# A nanobody against a DUF3562 domain-containing protein from Cupriavidus

Target sequence: MKHDSDEGRELEIRNVLINKWDPIGIKDVPEARDEYDSYIPAILELIERGADLDVLSSYLVWVEAERIGLPVRLAIAKEVANELLTHNRSH

Starting nanobody, numbered sequentially along the chain: QVQLQESGGGLVQAGGSLRLSCTVSGRDLGAVATGWFRQAAGKGREFVAAMELFNDTTYHTDSVKGRFTISKDSAKNTMYLQMNSLKPEDTAVYYCAHSSRLRGLNRPETYDNWGQGTQVTVSS

Co-folded model of the target and the binder:
């Protein structure tokens, strides 16, 4: 099964989510490296529509609170969103 | 297993109001948007309204804009469609649905989980 260029972008986003965001604390668990994969499509679509830092960080904190059920970490979410935008924004 | 169930349909006179509810049993962890569609007899499913779940962004088809309002109550795991100033042409089966995508929310194929529908009939 072949994918186009989206597979490379998905892997880059996965690595940022695991190494920089990691709300569950699983970055050193090799068997769990796909734990955040379900959030990648929405992140890509937000970046593609031109979401700014505030919008993308709002998505990450919403996932923390509403999907995972953890305390919100806004400062970390902003740092992660900024890295995602810097490496993936198309201009 | 995730199941969506609509309620609140019925018979109403033109100019009246109805509030449809969509209750989700289980947790649809992939869902990032919700939508309402309707299907009149002999027609395909028509987009009515959608909402992105992480923010307040909403979308409405032109024919319902200003009359219908989509909303949610996360504590009750319920979405709503408030329908005001109803017209006979609003008569249809109304369906709620969840999407794991944020793009193409006006298209039925974007949605992964669907309710069974509730009948709304608007009489003259």
């Amino acid at each position: 099964m072949k994918h186009d260029s989206d597979e490379g972008r998905e892997l880059e986003i996965r690595n940022v989510l695991i190494n920089k965001w990691d709300p569950i604390g699983i970055k050193d668990v090799p068997e769990a490296r796909d734990e955040y994969d379900s959030y990648i499509p929405a992140i890509l679509e937000l970046i593609e529509r031109g979401a700014d830092l505030d919008v993308l960080s709002s998505y990450l904190v919403w996932v923390e609170a509403e999907r995972i059920g953890l305390p919100v970490r806004l400062a970390i979410a902003k740092e992660v969103a900024n890295e995602l935008l810097t490496h993936n924004r198309s201009h | 297993q995730v199941q969506l169930q609509e309620s609140g349909g019925g018979l109403v006179q033109a100019g009246g109001s109805l509030r449809l509810s969509c209750t989700v049993s289980g947790r649809d962890l992939g869902a990032v948007a919700t939508g309402w569609f309707r299907q009149a007899a002999g027609k395909g499913r028509e987009f009515v309204a959608a909402m992105e779940l992480f923010n307040d962004t909403t979308y409405h088809t032109d024919s319902v804009k200003g009359r219908f309002t989509i909303s949610k109550d996360s504590a009750k795991n319920t979405m709503y469609l408030q329908m005001n100033s109803l017209k006979p042409e609003d008569t249809a089966v109304y369906y709620c649905a969840h999407s794991s995508r944020l793009r193409g929310l006006n298209r039925p194929e974007t949605y992964d989980n669907w309710g069974q529908g509730t009948q709304v009939t608007v009489s003259s």

All the structures and binding effects described here came from computational prediction, and none was measured at the bench.

## CDR2 and its neighbouring loops

We began with isoleucine in place of Glu52, a nanobody CDR2 residue that formed a salt bridge with the target's Arg49. This mutation was expected to reduce affinity sharply. The mutant had no dependable position on the target, probably because a short hydrocarbon side chain offered the arginine no opposite charge. The starting design remained the incumbent, our best so far.

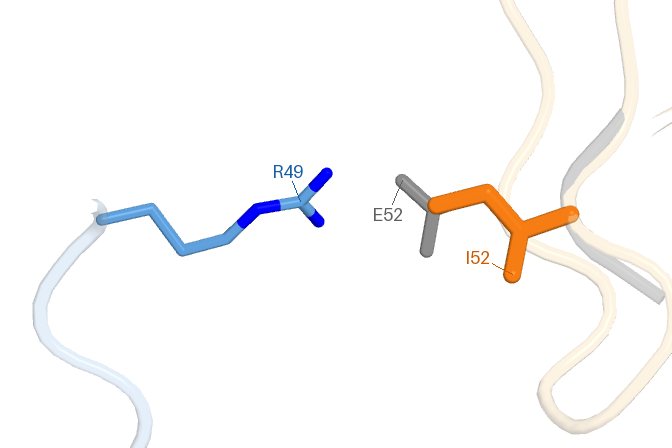
Isoleucine in place of Glu52 near Arg49, laid onto the incumbent's pose, with the old side chain gray, the new one orange and the target's residues blue. Throughout, dashed lines are the polar contacts of just the one model drawn; the discussion ignores those that don't recur across predictions.

The next mutant had phenylalanine in place of Arg27, asparagine in place of Leu29, tyrosine in place of Phe54 and alanine in place of Leu102. Arg27 and Leu29 had only brushed the target's Arg67, and Arg27 also its Glu66. Phe54 had rested against the target's Leu46, Val55, Tyr59 and Trp62, while Leu102 lay on Ala42 and Leu46 and hydrogen-bonded through the backbone to Glu45. This was a far poorer predicted binder, with no convincing complex. Disturbing two hydrophobic contacts was a plausible cause, though the four mutations could not be separated.

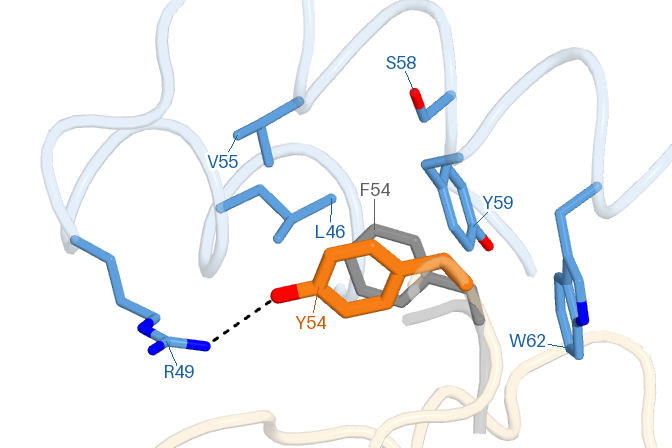
Tyrosine in place of Phe54, with the target's Leu46, Val55, Tyr59 and Trp62.

In CDR3 we tried lysine in place of Arg103, which paired with the target's Glu48. Predicted affinity was essentially unchanged, and the incumbent stayed. The lysine gave up the salt bridge and lay against Glu45, so keeping a positive charge near these acids may have been enough.

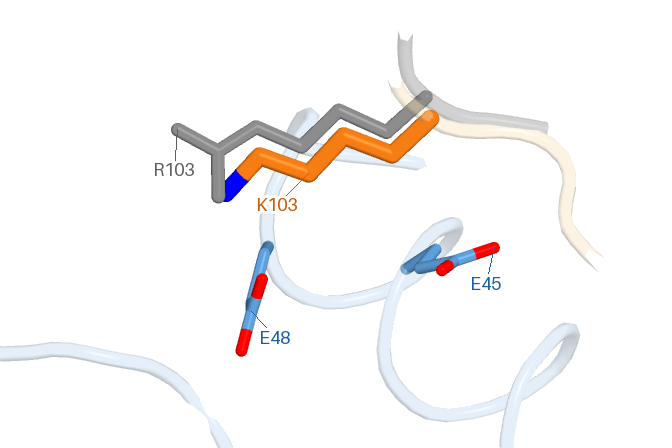
Lysine in place of Arg103, with the target's Glu45 and Glu48.

Then came leucine in place of Asp28, isoleucine in place of Ala31, alanine in place of Glu52 and phenylalanine in place of Leu53. On the target, Asp28 had grazed Arg67, Ala31 had made a backbone hydrogen bond to it, Glu52 had paired with Arg49, and Leu53 had leaned on Trp62 with a backbone hydrogen bond of its own. Together they were expected to reduce affinity greatly. No binding mode could be trusted, and either the missing charge or the added bulk could have contributed.

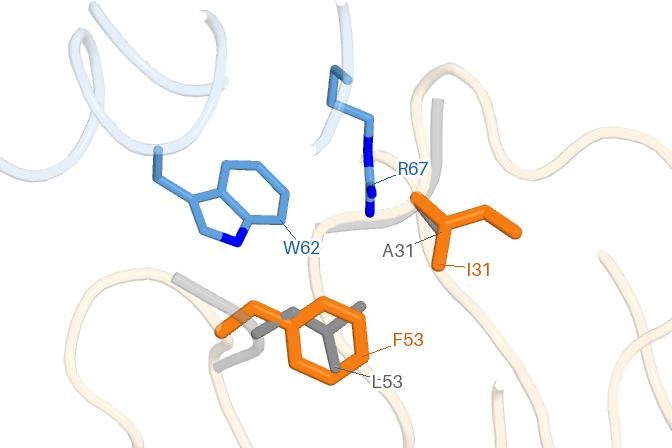
Phenylalanine in place of Leu53 and isoleucine in place of Ala31, laid onto the incumbent's pose by the target's Trp62 and Arg67.

What about serine in place of Leu53, that neighbour of the target's Trp62? It made a poorer predicted binder. Serine kept both kinds of contact with the tryptophan, although the nanobody's Phe54 slipped off the target's Val55. The contacts explained little, but a small polar side chain presumably covered the ring less well.

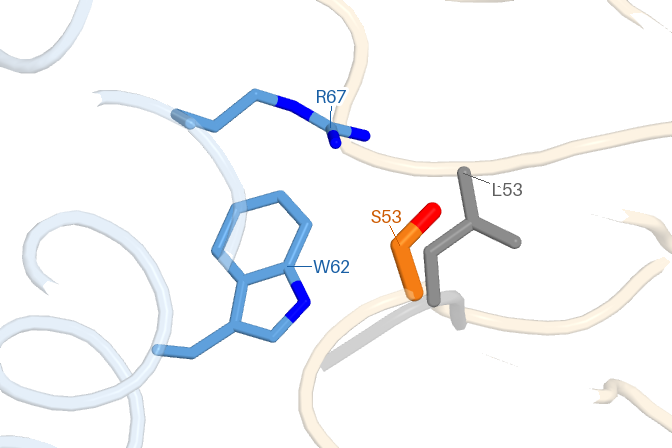
Serine in place of Leu53, with the target's Trp62 and Arg67.

## CDR3, CDR1 and the hydrophobic patch

We returned to the partner of the target's Glu48, with tyrosine in place of Arg103. Affinity was expected to fall. Like the lysine, tyrosine settled against Glu45, but this time the nanobody's Arg101 also lost its salt bridge to that glutamate. The comparison suggested that this acidic stretch preferred a flexible, positive side chain to a neutral ring.

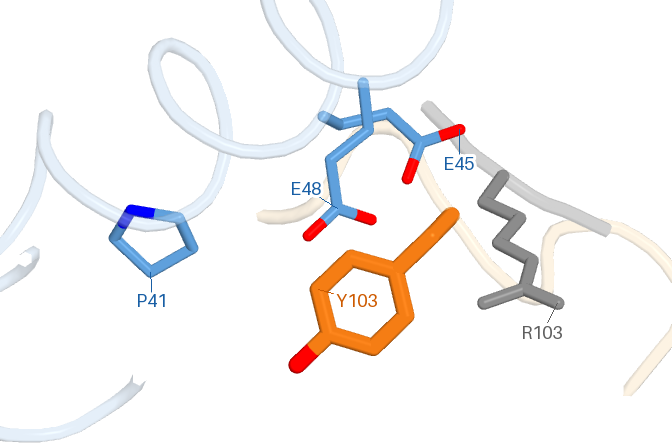
Tyrosine in place of Arg103, with the target's Pro41, Glu45 and Glu48.

Another mutant combined tyrosine in place of Asp28, glutamine in place of Leu29, aspartate in place of Ala31 and tryptophan in place of Glu52. The first two had skimmed the target's Arg67, Ala31 had its backbone bond there, and Glu52 had its salt bridge to Arg49. The result was a poorer predicted binder.

Yet there were new contacts. Gln29 hydrogen-bonded to the target's Tyr39, Asp31 kept the backbone bond, and Trp52 lay against Leu46 and Arg49. The nanobody's own Tyr59 bonded to Arg49, while its Phe54 left the target's Val55. So a complex could be modelled without the salt bridge, perhaps because the broad indole partly compensated.

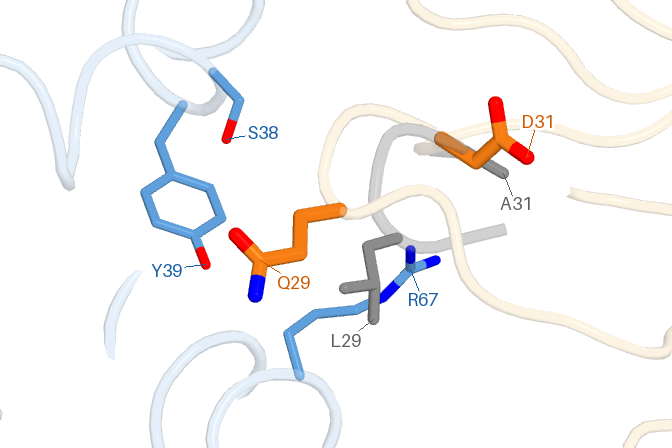
Aspartate in place of Ala31 and glutamine in place of Leu29, with the target's Ser38, Tyr39 and Arg67.

Next we had aspartate in place of Leu29, tyrosine in place of Val32, tyrosine in place of Phe54 and glutamate in place of the nanobody's Tyr59. Phe54 had filled the hydrophobic patch. The others had made glancing contacts with the target: Leu29 with Arg67, Val32 with Ala42 and Tyr59, and position 59 with Arg49. A large reduction in affinity was expected. The placement became uncertain, and no single mutation could be blamed.

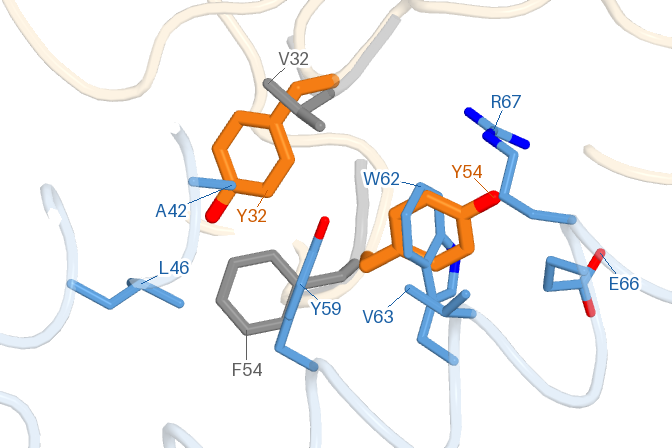
Tyrosines in place of Phe54 and Val32, laid onto the incumbent's pose among the target's Ala42, Leu46, Tyr59 and Trp62.

We then saw tyrosine in place of Phe54 on its own, at the patch formed by the target's Leu46, Val55, Tyr59 and Trp62. It too was a much poorer predicted binder, without a reliable complex. One added hydroxyl was sufficient, probably because it was crowded or buried without a partner. This mutation could by itself have accounted for both earlier losses that included it.

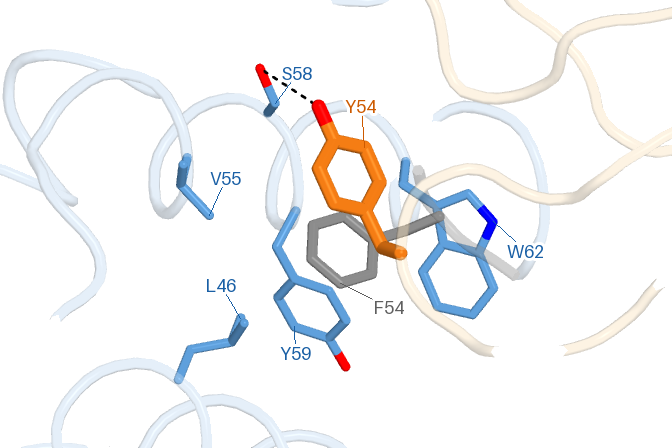
Tyrosine alone in place of Phe54, with the target's Leu46, Val55, Ser58, Tyr59 and Trp62.

The following mutant paired arginine in place of Leu29, which hardly reached the target's Arg67, with lysine in place of Arg103, the partner of Glu48. This pair was expected to enhance affinity, and the mutant became the incumbent. Arg29 formed a salt bridge with the target's Glu35 and lay along Tyr39, while Lys103 again rested on Glu45. Since the lysine alone had been neutral, the gain most likely came from the long arginine reaching a little-used surface.

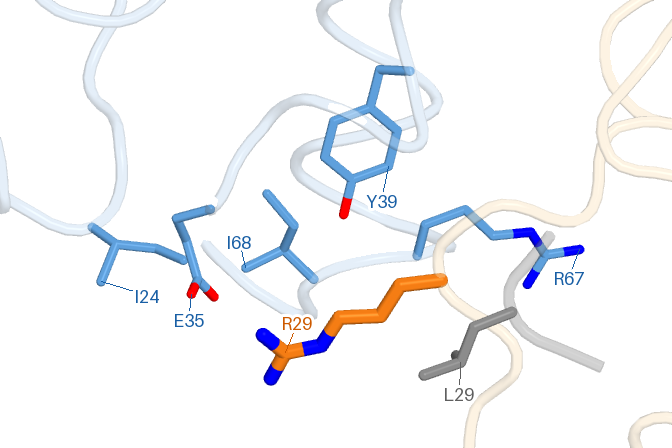
Arginine in place of Leu29, with the target's Glu35, Tyr39, Arg67 and Ile68.

## Along the target's helices

On that background we tried threonine in place of Arg27, valine in place of Ala31, proline in place of Leu53 and lysine in place of Ser100. By now Arg27 lay against the target's Arg67 and hydrogen-bonded to the backbone of Ile68. Ala31 still bonded to Arg67, Leu53 sat on Trp62, and Ser100 lightly met Pro41 and Ala42. Predicted affinity dropped steeply, and no clear binding mode emerged. Proline might have distorted CDR2, but any of the four could have contributed.

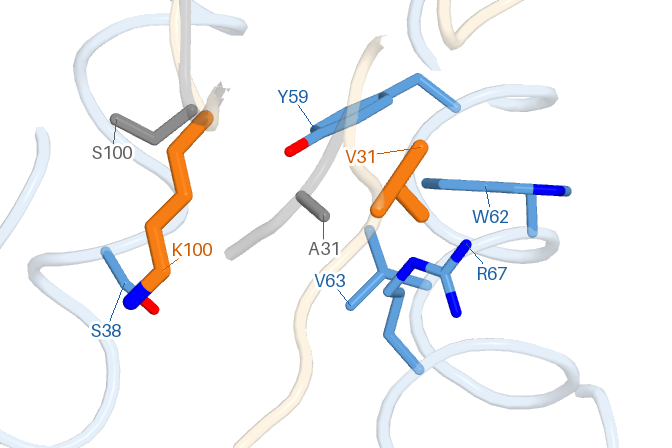
Valine in place of Ala31 and lysine in place of Ser100, laid onto the incumbent's pose near the target's Ser38, Tyr59, Trp62 and Arg67.

Two leucines changed next, with valine in place of Leu53 and tyrosine in place of Leu102. The first had covered the target's Trp62, and the second had nestled against Leu46 and Arg49 with a backbone bond to Glu45. This was a far poorer predicted binder, whose position could not be pinned down. Valine may have been too short or tyrosine too bulky.

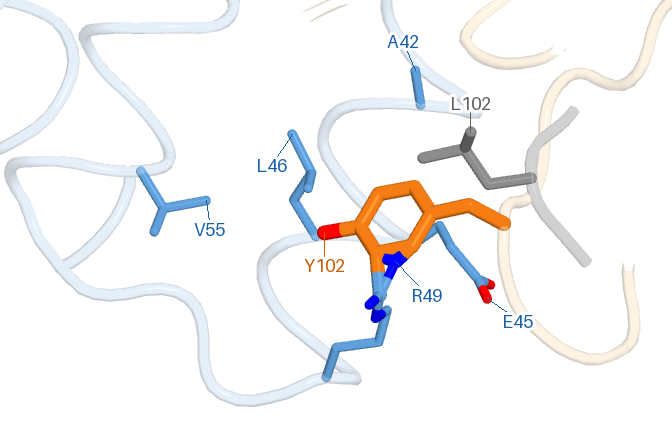
Tyrosine in place of Leu102, with the target's Ala42, Glu45, Leu46 and Arg49.

Then came asparagine in place of Asp28, asparagine in place of Val32, methionine in place of Phe54 and arginine in place of Lys103. On the target, Asp28 had grazed Arg67, Val32 had pressed against Ala42 and Tyr59, Phe54 had occupied its patch, and Lys103 had rested on Glu45. The combination was a better predicted binder and took over as the incumbent.

Asn32 hydrogen-bonded to the target's Tyr59 while staying packed against it, and Met54 lay on Tyr59 and Trp62. Arg103 recovered the Glu48 salt bridge, and Asn28 remained peripheral. The nanobody's Arg29 gained a backbone bond to Tyr39 and contact with Ile68, as Arg27 lost its bond to Ile68. A polar partner for the tyrosine beside a flexible nonpolar chain seemed a good match, but the credit belonged to the set.

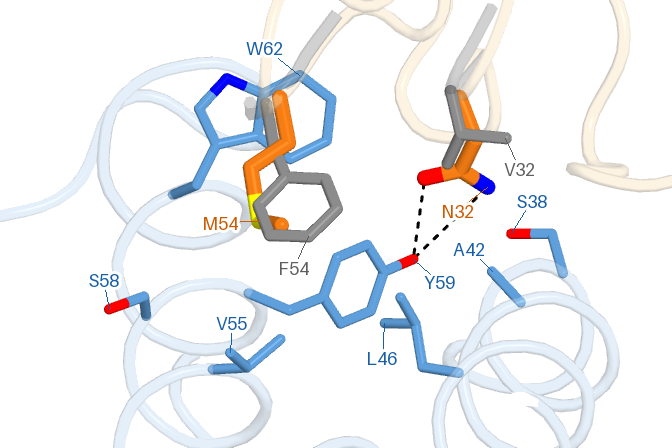
Methionine in place of Phe54 and asparagine in place of Val32, with the target's Ala42, Leu46, Tyr59 and Trp62.

We moved to asparagine in place of Leu102, which lay on the target's Ala42 and Leu46 and made backbone bonds to Glu45 and Arg49. This single mutation was expected to reduce affinity severely, and it left no credible complex. Asparagine is close to leucine in size, so the likely trouble was a polar amide on a nonpolar surface.

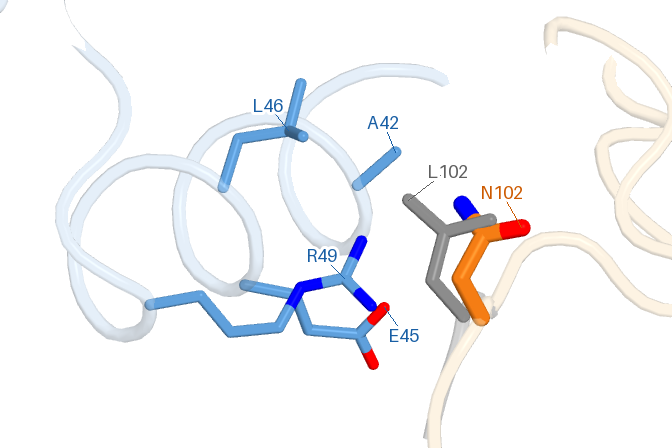
Asparagine in place of Leu102, with the target's Ala42, Glu45, Leu46 and Arg49.

Another mutant had phenylalanine in place of the nanobody's Tyr59, which brushed the target's Arg49, and glycine in place of Ser100, which brushed Ser38 and Ala42. It proved a poorer predicted binder. Phe59 made no consistent contact, Gly100 only skimmed Ala42, and the nanobody's Arg29 came away from Ile68. These small changes offered little explanation, though glycine might have loosened CDR3.

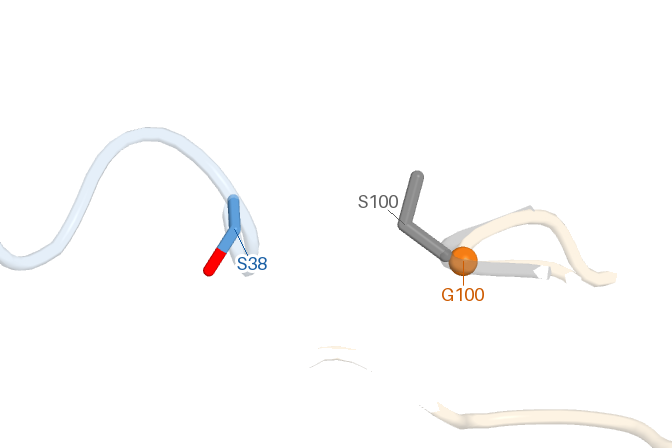
Glycine in place of Ser100, with the target's Ser38.

Next were phenylalanine in place of Leu53, on the target's Trp62, and leucine in place of Arg101, which lay against Pro41 and Glu45 and formed a salt bridge with the latter. The pair was expected to reduce affinity greatly. With no trustworthy complex to inspect, we could not distinguish the lost charge from possible crowding by the ring.

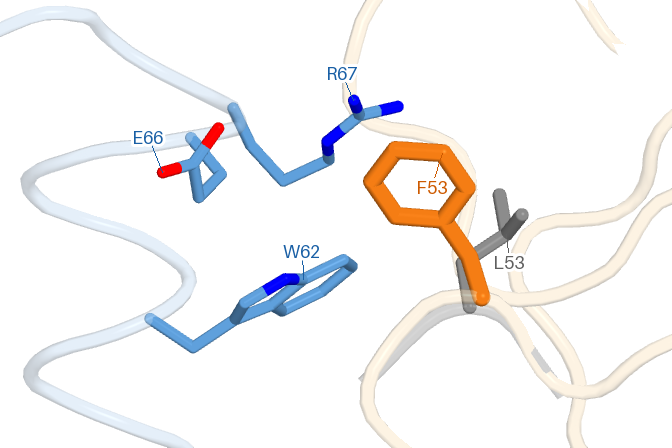
Phenylalanine in place of Leu53, laid onto the incumbent's pose by the target's Trp62, Glu66 and Arg67.

Back in CDR1 we tried aspartate in place of Gly30, which had scarcely met the target's Ser38 and Tyr39. The mutation was expected to enhance affinity, and it was kept. Asp30 hydrogen-bonded to Ser38 and fitted against both residues, apparently using space that glycine had left empty. The nanobody's Arg29 lost its salt bridge to Glu35, so that pairing seemed dispensable here.

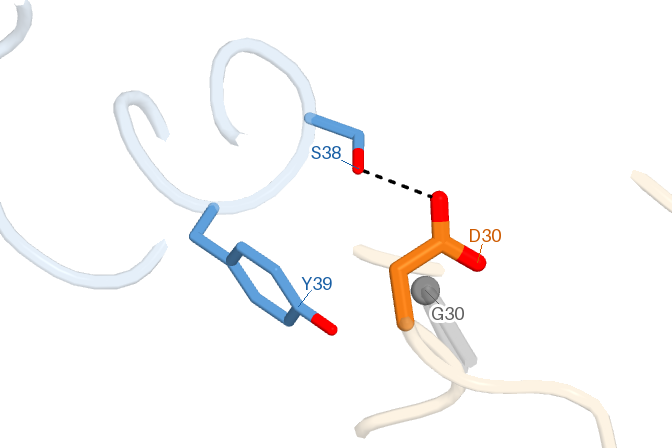
Aspartate in place of Gly30, with the target's Ser38 and Tyr39.

## The interface as a whole

That mutant was the best overall, a far better predicted binder than the start, with a confidently modelled interface. It carried Asn28, Arg29, Asp30, Asn32 and Met54, and position 103 had returned to arginine.

Final sequence: QVQLQESGGGLVQAGGSLRLSCTVSGRNRDANATGWFRQAAGKGREFVAAMELMNDTTYHTDSVKGRFTISKDSAKNTMYLQMNSLKPEDTAVYYCAHSSRLRGLNRPETYDNWGQGTQVTVSS

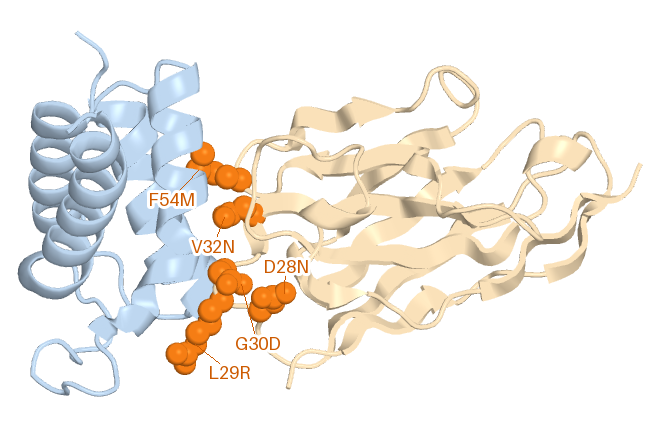
The whole final complex, with the target pale blue, the nanobody pale orange and the side chains that differ from the start as orange spheres.

So what did this target want? The predictions favored a nonpolar centre, with the nanobody's Leu102 on the target's Ala42 and Leu46, Leu53 on Trp62, and methionine or phenylalanine at 54 against Tyr59 and Trp62. Around it they favored complementary charges: Glu52 facing the target's Arg49, Arg101 facing Glu45, and arginine or lysine at 103 near Glu45 and Glu48.

In CDR1 they favored side chains that reached the target and could hydrogen-bond to it. Arg29 extended to the target's Ile68 with a backbone bond to Tyr39, Asp30 engaged Ser38, Asn32 met Tyr59, and Arg27 lay along Arg67 and Ile68 while bonding to the backbone of Glu66. Of these, only Asp30 was introduced on its own.

The clearest things to avoid, each predicted to weaken binding by itself, were tyrosine at 54, asparagine at 102 and isoleucine at 52, and less severely serine at 53 and tyrosine at 103. The predictions favored keeping polar groups out of the hydrophobic centre, preserving the charges around it, and adding contacts along the CDR1 edge.